# Fitting a minibinder to an arginine-rich site on a YlxR family protein

Arginines make a demanding binding surface. Their charged ends attract carboxylates, but a carboxylate gives up its water only at a cost, which is repaid when it meets well-placed partners. This site combined arginines with exposed backbone and a patch of proline and aromatic rings, so a binder had to accommodate polar and nonpolar chemistry side by side.

The target was a YlxR family protein from Intrasporangiaceae: MGTDRTGLRPAAPGTTPRTTHGQPTRTCVGCRGTDSWSALLRVVAETDESGATRLVPDPRHRLPGRGAWLHPTGDCLDQALRRRAFGRALHTSAAPDPVAVTAYVEGLASGHEQQPKETVHPHGNRKRV

The starting design was a 63-residue minibinder: PPYEQIDPAKITQTDFEMILREILHLGERRAALALIRRVKRYYRRKGWGFDDEHDRFIRRIEQ

The predicted pose of the binder on its target:
Amino acid sequence: MGTDRTGLRPAAPGTTPRTTHGQPTRTCVGCRGTDSWSALLRVVAETDESGATRLVPDPRHRLPGRGAWLHPTGDCLDQALRRRAFGRALHTSAAPDPVAVTAYVEGLASGHEQQPKETVHPHGNRKRV
Amino acid sequence: PPYEQIDPAKITQTDFEMILREILHLGERRAALALIRRVKRYYRRKGWGFDDEHDRFIRRIEQ
């Protein structure tokens, strides 16, 4: 039995920013881990005339206003929703509707990132089993 | 690039942070402060806020 004694994962390589030209980092509101902002999804809040607030994915960083950052994975999204992290990070008074961000993240998992195409599941049909 | 010629309306919030980091890397803190003032004025006029981490970064420069 080979016991791997490398309990020191190379998480330490990020402690010395070797390139001053590297992209800034942000904290994922789901897992609380840090990553380059290019690896994270920026999310903003949009409030309509009725006062209802929704989350809007901003993958190109083009939308103005306060943003929150998320690893675009189902796990990080679920953690953020469980913790109500978006409302806190975006300073919303009501819990924002996550449908658009959920659809965006699911679209990445099942296909090309070309938003907002109607996502089709082209991979094998596991339901057949 | 001449930082005083940057138009706040033509840069995103992440562009703004990258520009500030470049200015500070060059040691030109006064140019960074001037750009911050102009972008903040534009954002106030628009009613926009900054990401929390970006806002903390800006405040650190201003101290």

All the interfaces described here were generated by a model, and the effects on binding were predicted from them rather than measured.

At the start, the binder's first helix laid T14, E17, M18 and R21 over a patch formed by the target's P24, W37, H61 and W69, with E17 also pairing with the target's R26. Binder residues 48 to 53, running from a loop into the third helix, met the target's R26, T27, R42, W69 and the loop from P64 to G67. Each mutant carried one mutation and was compared with the working design, meaning the best design up to that point.

## 1. Binder position 54

Changing H to N at position 54 made predicted affinity fall sharply. The histidine, in the third helix, had only grazed the target's R26, yet with asparagine the model could not place the binder reliably. So slight a contact did not explain the loss. Asparagine is a relatively poor helix former and may have unsettled the start of this helix. Histidine stayed.

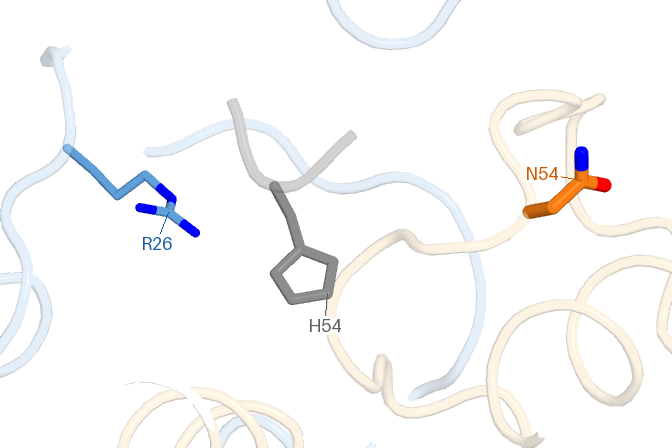
H to N at position 54 near the target's R26, laid onto the earlier pose, with the old side chain gray, the new one orange and target residues blue. Dashes in these pictures mark polar contacts in a single prediction; the text counts only contacts that most of the models share.

## 2. Binder position 53

The mutant with E to M at position 53 was a far poorer predicted binder. Near the start of the third helix, the glutamate had rested against the target's R26 and hydrogen bonded to both the backbone and side chain of the target's T27. Methionine has a similar reach but no charge and little capacity for hydrogen bonding, which probably explains why no dependable binding arrangement emerged. It was discarded.

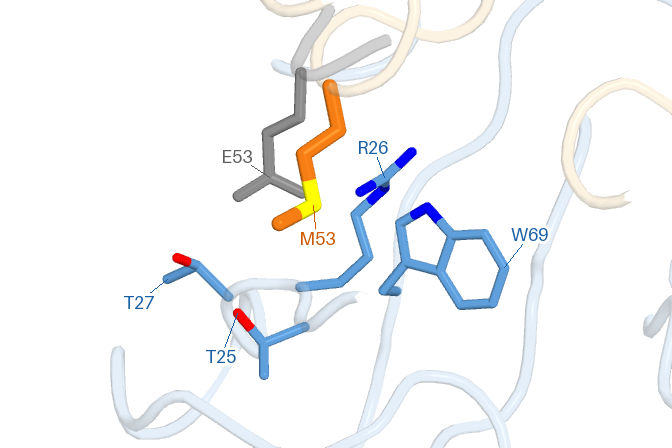
E to M at position 53, overlaid on the earlier pose with the target's T25, R26, T27 and W69.

## 3. Binder position 53

With E to T at position 53, the design was much less likely to bind, by the model, and its placement became uncertain. Threonine offers a hydroxyl, but it is short, neutral and branched next to the backbone. Polarity alone evidently could not replace the glutamate's hydrogen bonds to the target's T27 or its charge beside R26. The starting sequence remained the working design.

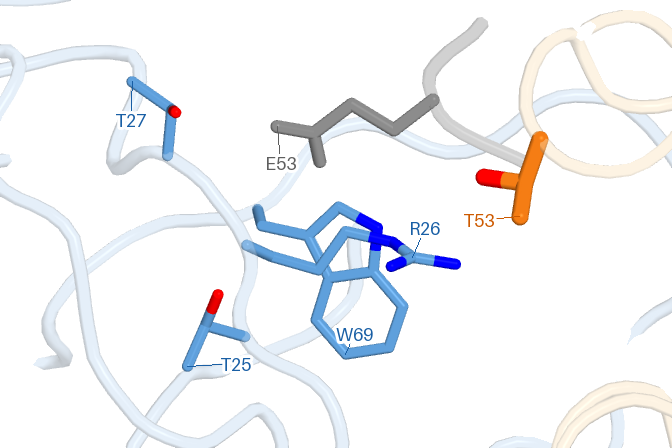
E to T at position 53 on the earlier pose, beside the target's T25, R26, T27 and W69.

## 4. Binder position 52

Predicted affinity was essentially unchanged by D to E at position 52. The aspartate, at the head of the third helix, had formed a salt bridge with the target's R66, whereas the longer glutamate only brushed that arginine. This suggested that the exact pairing was dispensable, at least while a negative charge stayed nearby. With nothing gained, aspartate was kept.

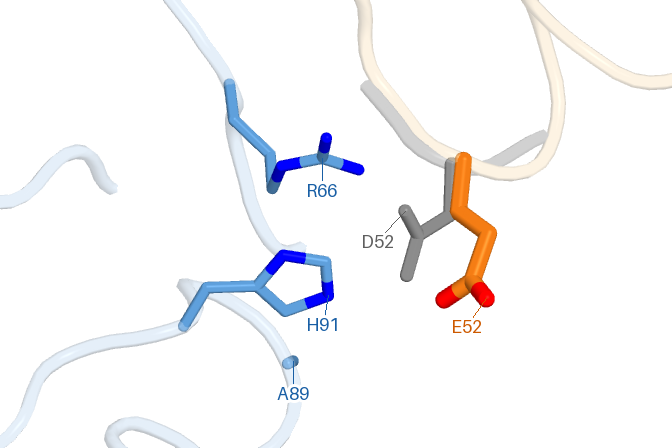
D to E at position 52, with the target's R66, A89 and H91.

## 5. Binder position 14

Mutating T to I at position 14 raised predicted affinity. In the first helix, threonine had lain against the target's W37, H61 and W69 and hydrogen bonded to H61. Isoleucine gave up the H61 interactions, kept both tryptophans and reached the target's P24. A larger hydrocarbon side chain plausibly suited those rings better than a hydroxyl did.

The binder also shifted. Its D51 came against the target's R26, while its E17 left the target's W37 and its R21 left the target's P24, so the gain may not have been purely local. This mutant became the working design.

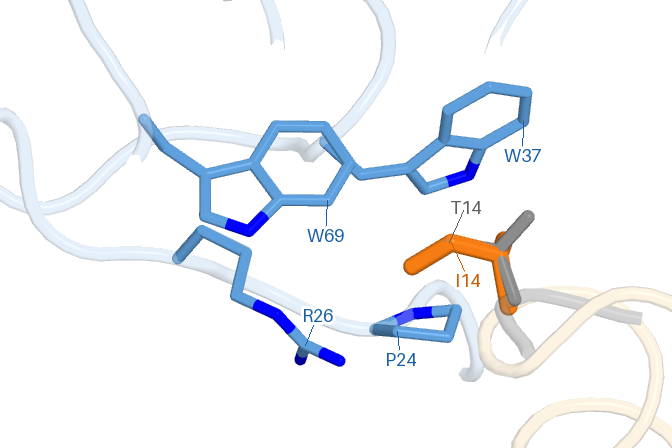
T to I at position 14 among the target's P24, R26, W37 and W69, with the old binder laid onto the new pose.

## 6. Binder position 53

E to K at position 53 produced a much poorer predicted binder. In the working design, the glutamate still lay along the target's R26 and accepted a hydrogen bond from the backbone of T27. Lysine cannot accept that bond and would bring a positive charge up to the arginine, both likely reasons why the model found no settled complex. The mutation was dropped.

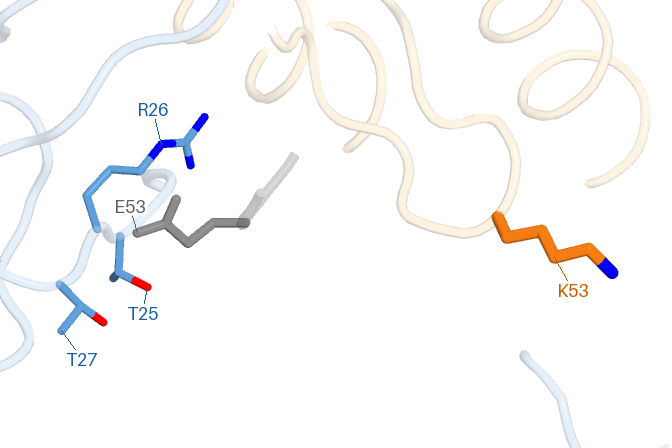
E to K at position 53, superimposed on the earlier pose with the target's T25, R26 and T27.

## 7. Binder position 63

After Q to E at position 63, predicted affinity fell. This was the binder's C-terminal residue, and neither side chain made lasting contact with the target, so the contacts offered no explanation. Extra negative charge was evidently not helpful everywhere, even against an arginine-rich partner. Glutamine was retained.

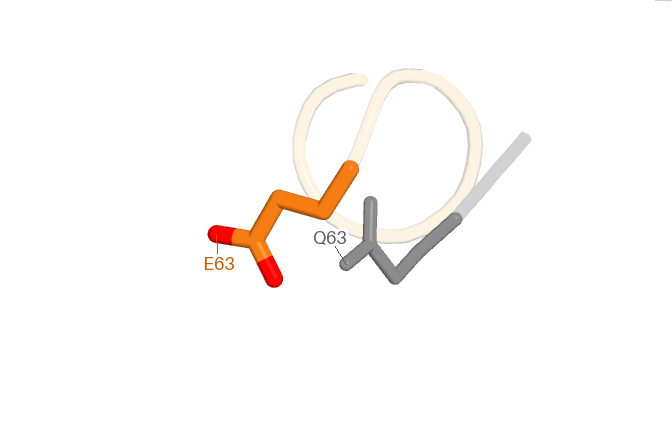
Q to E at position 63, with no target residue close enough to be drawn.

## 8. Binder position 55

The model judged the mutant with D to Q at position 55 far less likely to bind and could not dock it with any certainty. The aspartate, in the third helix, had no persistent target contact to lose. It may have supported the local fold or added to the negative charge facing the target's arginines, but neither role was demonstrated. The working design kept D55.

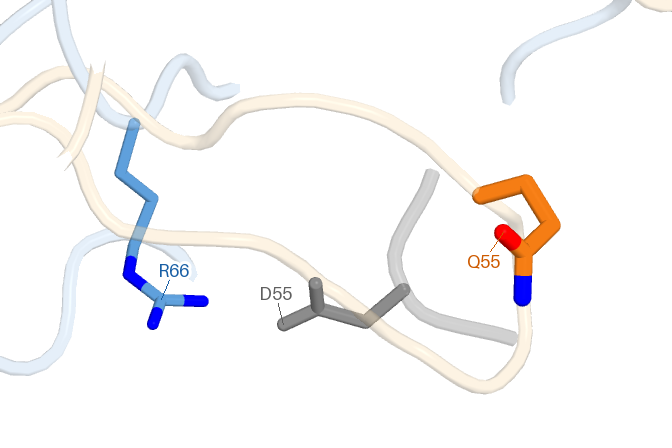
D to Q at position 55, laid onto the earlier pose with the target's R66.

## 9. Binder position 52

Introducing D to Y at position 52 caused a large fall in predicted affinity. The aspartate's salt bridge to the target's R66 could no longer form, and no reliable complex was found. Since glutamate had been tolerated with little contact to R66, the missing bridge was probably not the whole cause. Loss of the charge, the bulk of the ring or both were likelier explanations. Tyrosine was not carried forward.

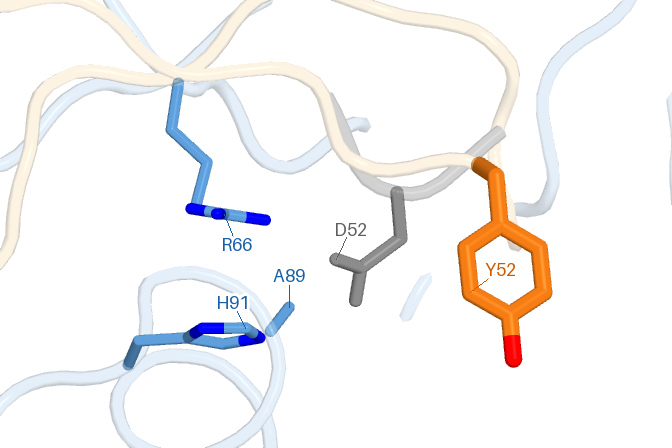
D to Y at position 52 on the earlier pose, near the target's R66, A89 and H91.

## 10. Binder position 29

R to N at position 29 left a far poorer predicted binder, with no well-defined position on the target. The arginine belonged to the second helix and had not consistently touched the target, so the interface contacts did not account for the result. An indirect effect on that helix was possible. Arginine stayed in place.

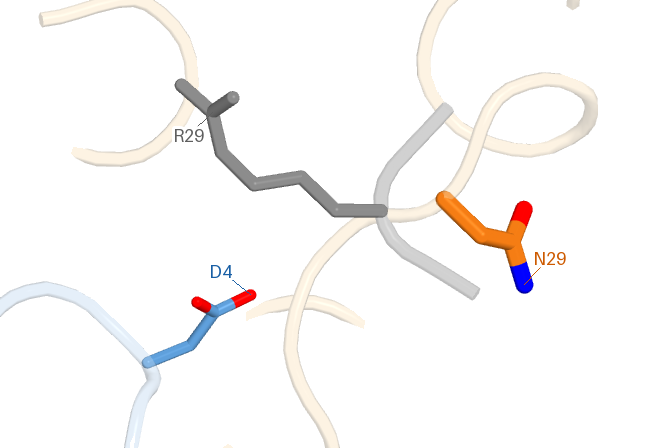
R to N at position 29, overlaid on the earlier pose with the target's D4.

## 11. Binder position 54

With H to L at position 54, the design was more likely to bind, by the model. Leucine made only glancing contact with the target's R26, just as histidine had. However, the binder moved, and its neighboring E53 gained a salt bridge to R26.

The benefit therefore looked indirect. Leucine is nonpolar and favors helices, while the asparagine tried earlier is polar and favors them much less, so this position may have helped to set the helix that presented the acidic residues. The working design now carried I14 and L54.

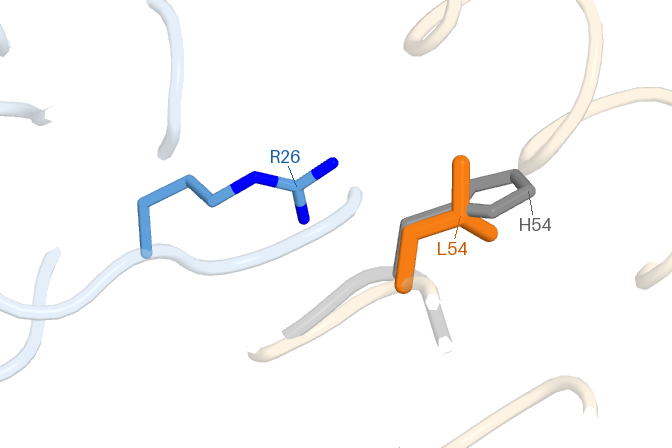
H to L at position 54, beside the target's R26.

## 12. Binder position 14

Predicted affinity dropped steeply with I to V at position 14. Isoleucine had touched the target's P24, W37 and W69. Valine, one carbon smaller, kept the tryptophans but exchanged P24 for H61, recalling the original threonine, which has nearly the same shape. The binder shifted, and its T12 gained a hydrogen bond to the backbone of the target's H61. Reaching P24 may have mattered, although the loss was surprisingly large for so small a change. Isoleucine was kept.

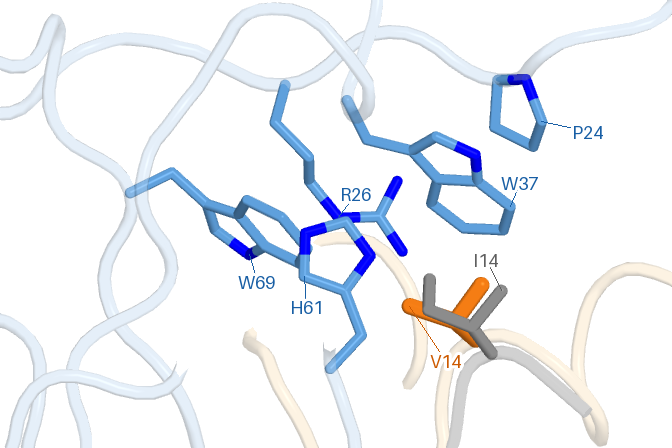
I to V at position 14, with the target's P24, R26, W37, H61 and W69.

## 13. Binder position 53

The mutation E to Y at position 53 made the design much less likely to bind, by the model. By now the glutamate lay against the target's R26, formed a salt bridge with it and hydrogen bonded to the backbone of T27. With tyrosine, the binder could not be positioned convincingly. Like methionine, threonine and lysine, it lacked the carboxylate that this spot appeared to need, and it too was set aside.

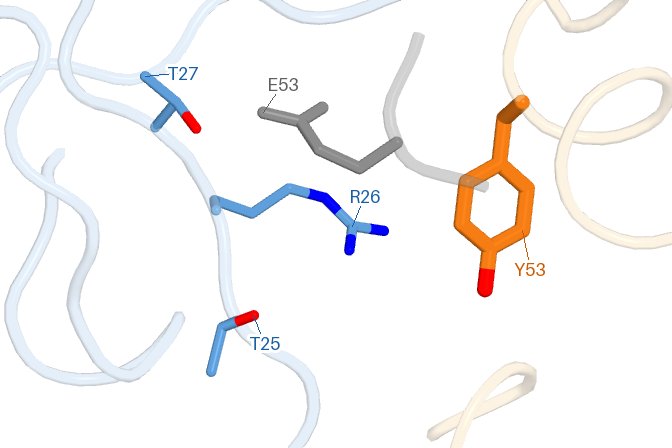
E to Y at position 53, superimposed on the earlier pose with the target's T25, R26 and T27.

## 14. Binder position 53

E to D at position 53 gave a better predicted binder. As the complex adjusted, the shorter acid lost the salt bridge to the target's R26 but stayed against that residue. It kept the hydrogen bond to the backbone of the target's T27, nestled against T27 and hydrogen bonded to its side chain as well.

A close fit to T27 thus seemed more valuable than direct pairing with the arginine. Aspartate also has one fewer rotatable bond to immobilize on binding. D53 joined I14 and L54 in the working design.

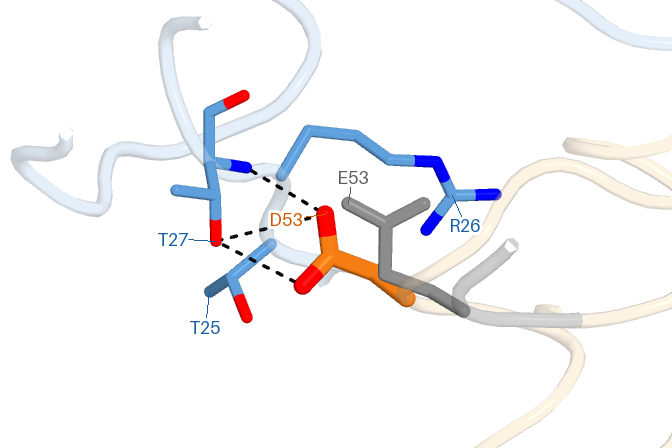
E to D at position 53, with the target's T25, R26 and T27.

## 15. Binder position 13

Changing Q to S at position 13 lowered predicted affinity. From the first helix, glutamine had reached across to hydrogen bond with the backbone of the target's G65. Serine was presumably too short for this and merely skimmed the target's R26. The binder moved too, with its H25 leaving the target's H21 and its D51 losing the salt bridge to the target's R42. Glutamine remained.

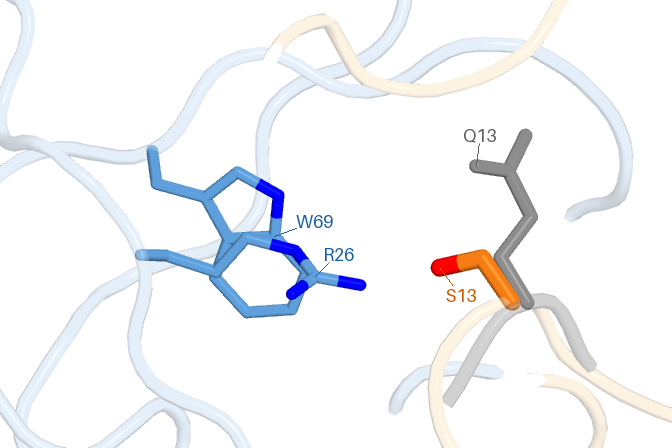
Q to S at position 13 near the target's R26 and W69, with the old binder laid onto the new pose.

## 16. Binder position 3

The mutant with Y to H at position 3 was about as good a predicted binder as the working design. Neither ring, in the binder's N-terminal loop, held a regular contact with the target, which was consistent with the lack of effect. The working design was left as it was.

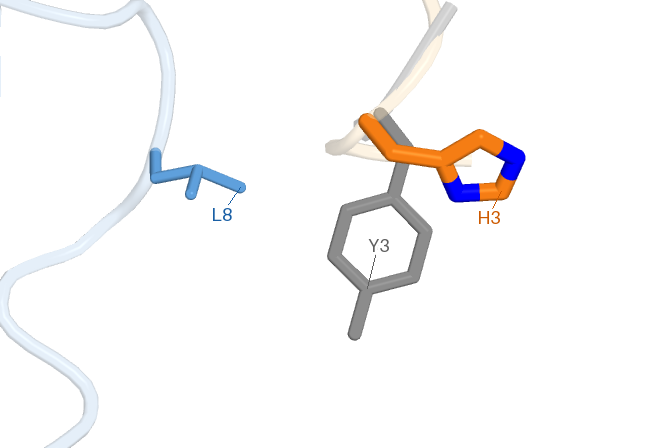
Y to H at position 3 with the target's L8, the old binder laid onto the new pose.

## 17. Binder position 14

Predicted affinity fell with I to G at position 14. In the current working design, isoleucine contacted the target's P24, W37, H61 and W69, whereas glycine retained only a faint touch on P24. Lost nonpolar packing was the likely cause, perhaps along with a weakened helix.

The penalty was nevertheless milder than valine's. The two were tried in different working designs, and their contacts did not explain the difference, so side-chain size alone was not a sufficient guide. Isoleucine stayed.

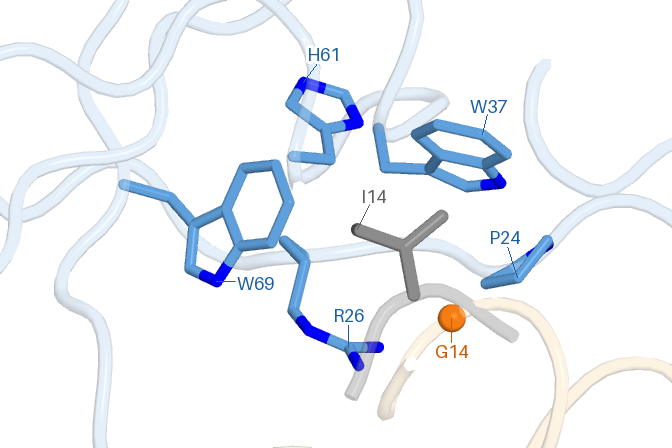
I to G at position 14, among the target's P24, R26, W37, H61 and W69.

## 18. Binder position 21

R to A at position 21 left predicted affinity about level. The arginine, in the first helix, had leaned on the target's H21, a contact that alanine did not maintain. The binder shifted, separating its M18 from the target's W37 and its H25 from the target's H21, and breaking the salt bridge between its D51 and the target's R42.

Those last two losses had also accompanied serine at position 13. Their harmlessness here suggested that serine's penalty came more from losing the bond to the target's G65. Alanine brought no advantage and was not adopted.

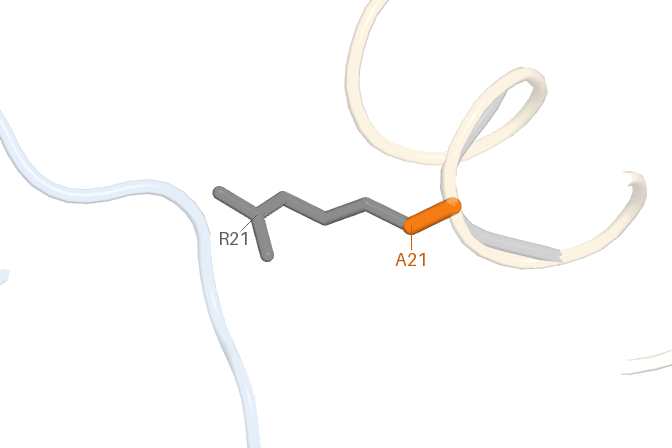
R to A at position 21, with the old binder laid onto the new pose and no target residue near enough to be drawn.

## The final design

The best design was mutant 14, with this sequence: PPYEQIDPAKITQIDFEMILREILHLGERRAALALIRRVKRYYRRKGWGFDDDLDRFIRRIEQ

It combined T to I at position 14, H to L at position 54 and E to D at position 53. It was a far better predicted binder than the starting design, and the model was confident of its interface.

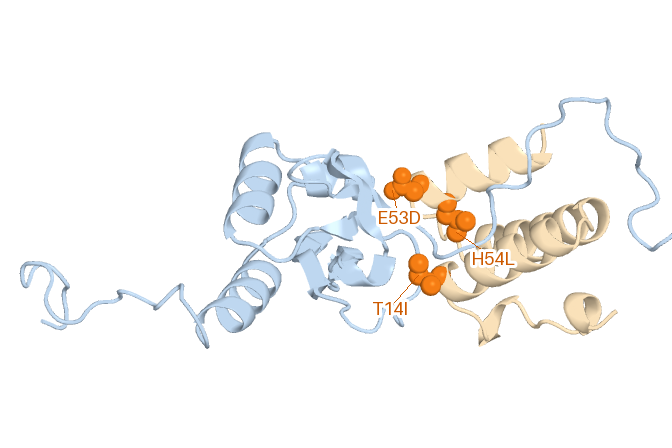
The whole final complex, with the target pale blue, the binder pale orange and the side chains that differ from the start as orange spheres.

## What this target wants from a binder

The predictions favored a nonpolar contact on the target's P24, W37, H61 and W69. Isoleucine at binder position 14 served best, ahead of threonine, valine and glycine, with the binder's M18 alongside. At position 13, they favored glutamine's reach to the backbone of the target's G65.

They also favored an acidic cluster facing the arginines. Position 53 needed a carboxylate, preferably aspartate, against the target's T27 and R26, and every non-acidic replacement tried did badly. Position 52 accepted either acid near the target's R66, but not tyrosine. In the final model, the binder's D51 paired with the target's R26 and R42 and hydrogen bonded to G67 and W69. The binder's E17 also paired with R26, its W48 lay on the target's P64 and G65, and the backbone of its G49 and F50 bonded to the target's R66. These latter positions were never mutated, so their individual worth remained untested.

Beside the acids, the predictions favored leucine at position 54 and disfavored asparagine. The binder's Y3 and R21 each tolerated a substitution, but its R29, D55 and Q63 were best left alone despite having no lasting target contact. Lying outside the modelled interface did not make a residue safe to change.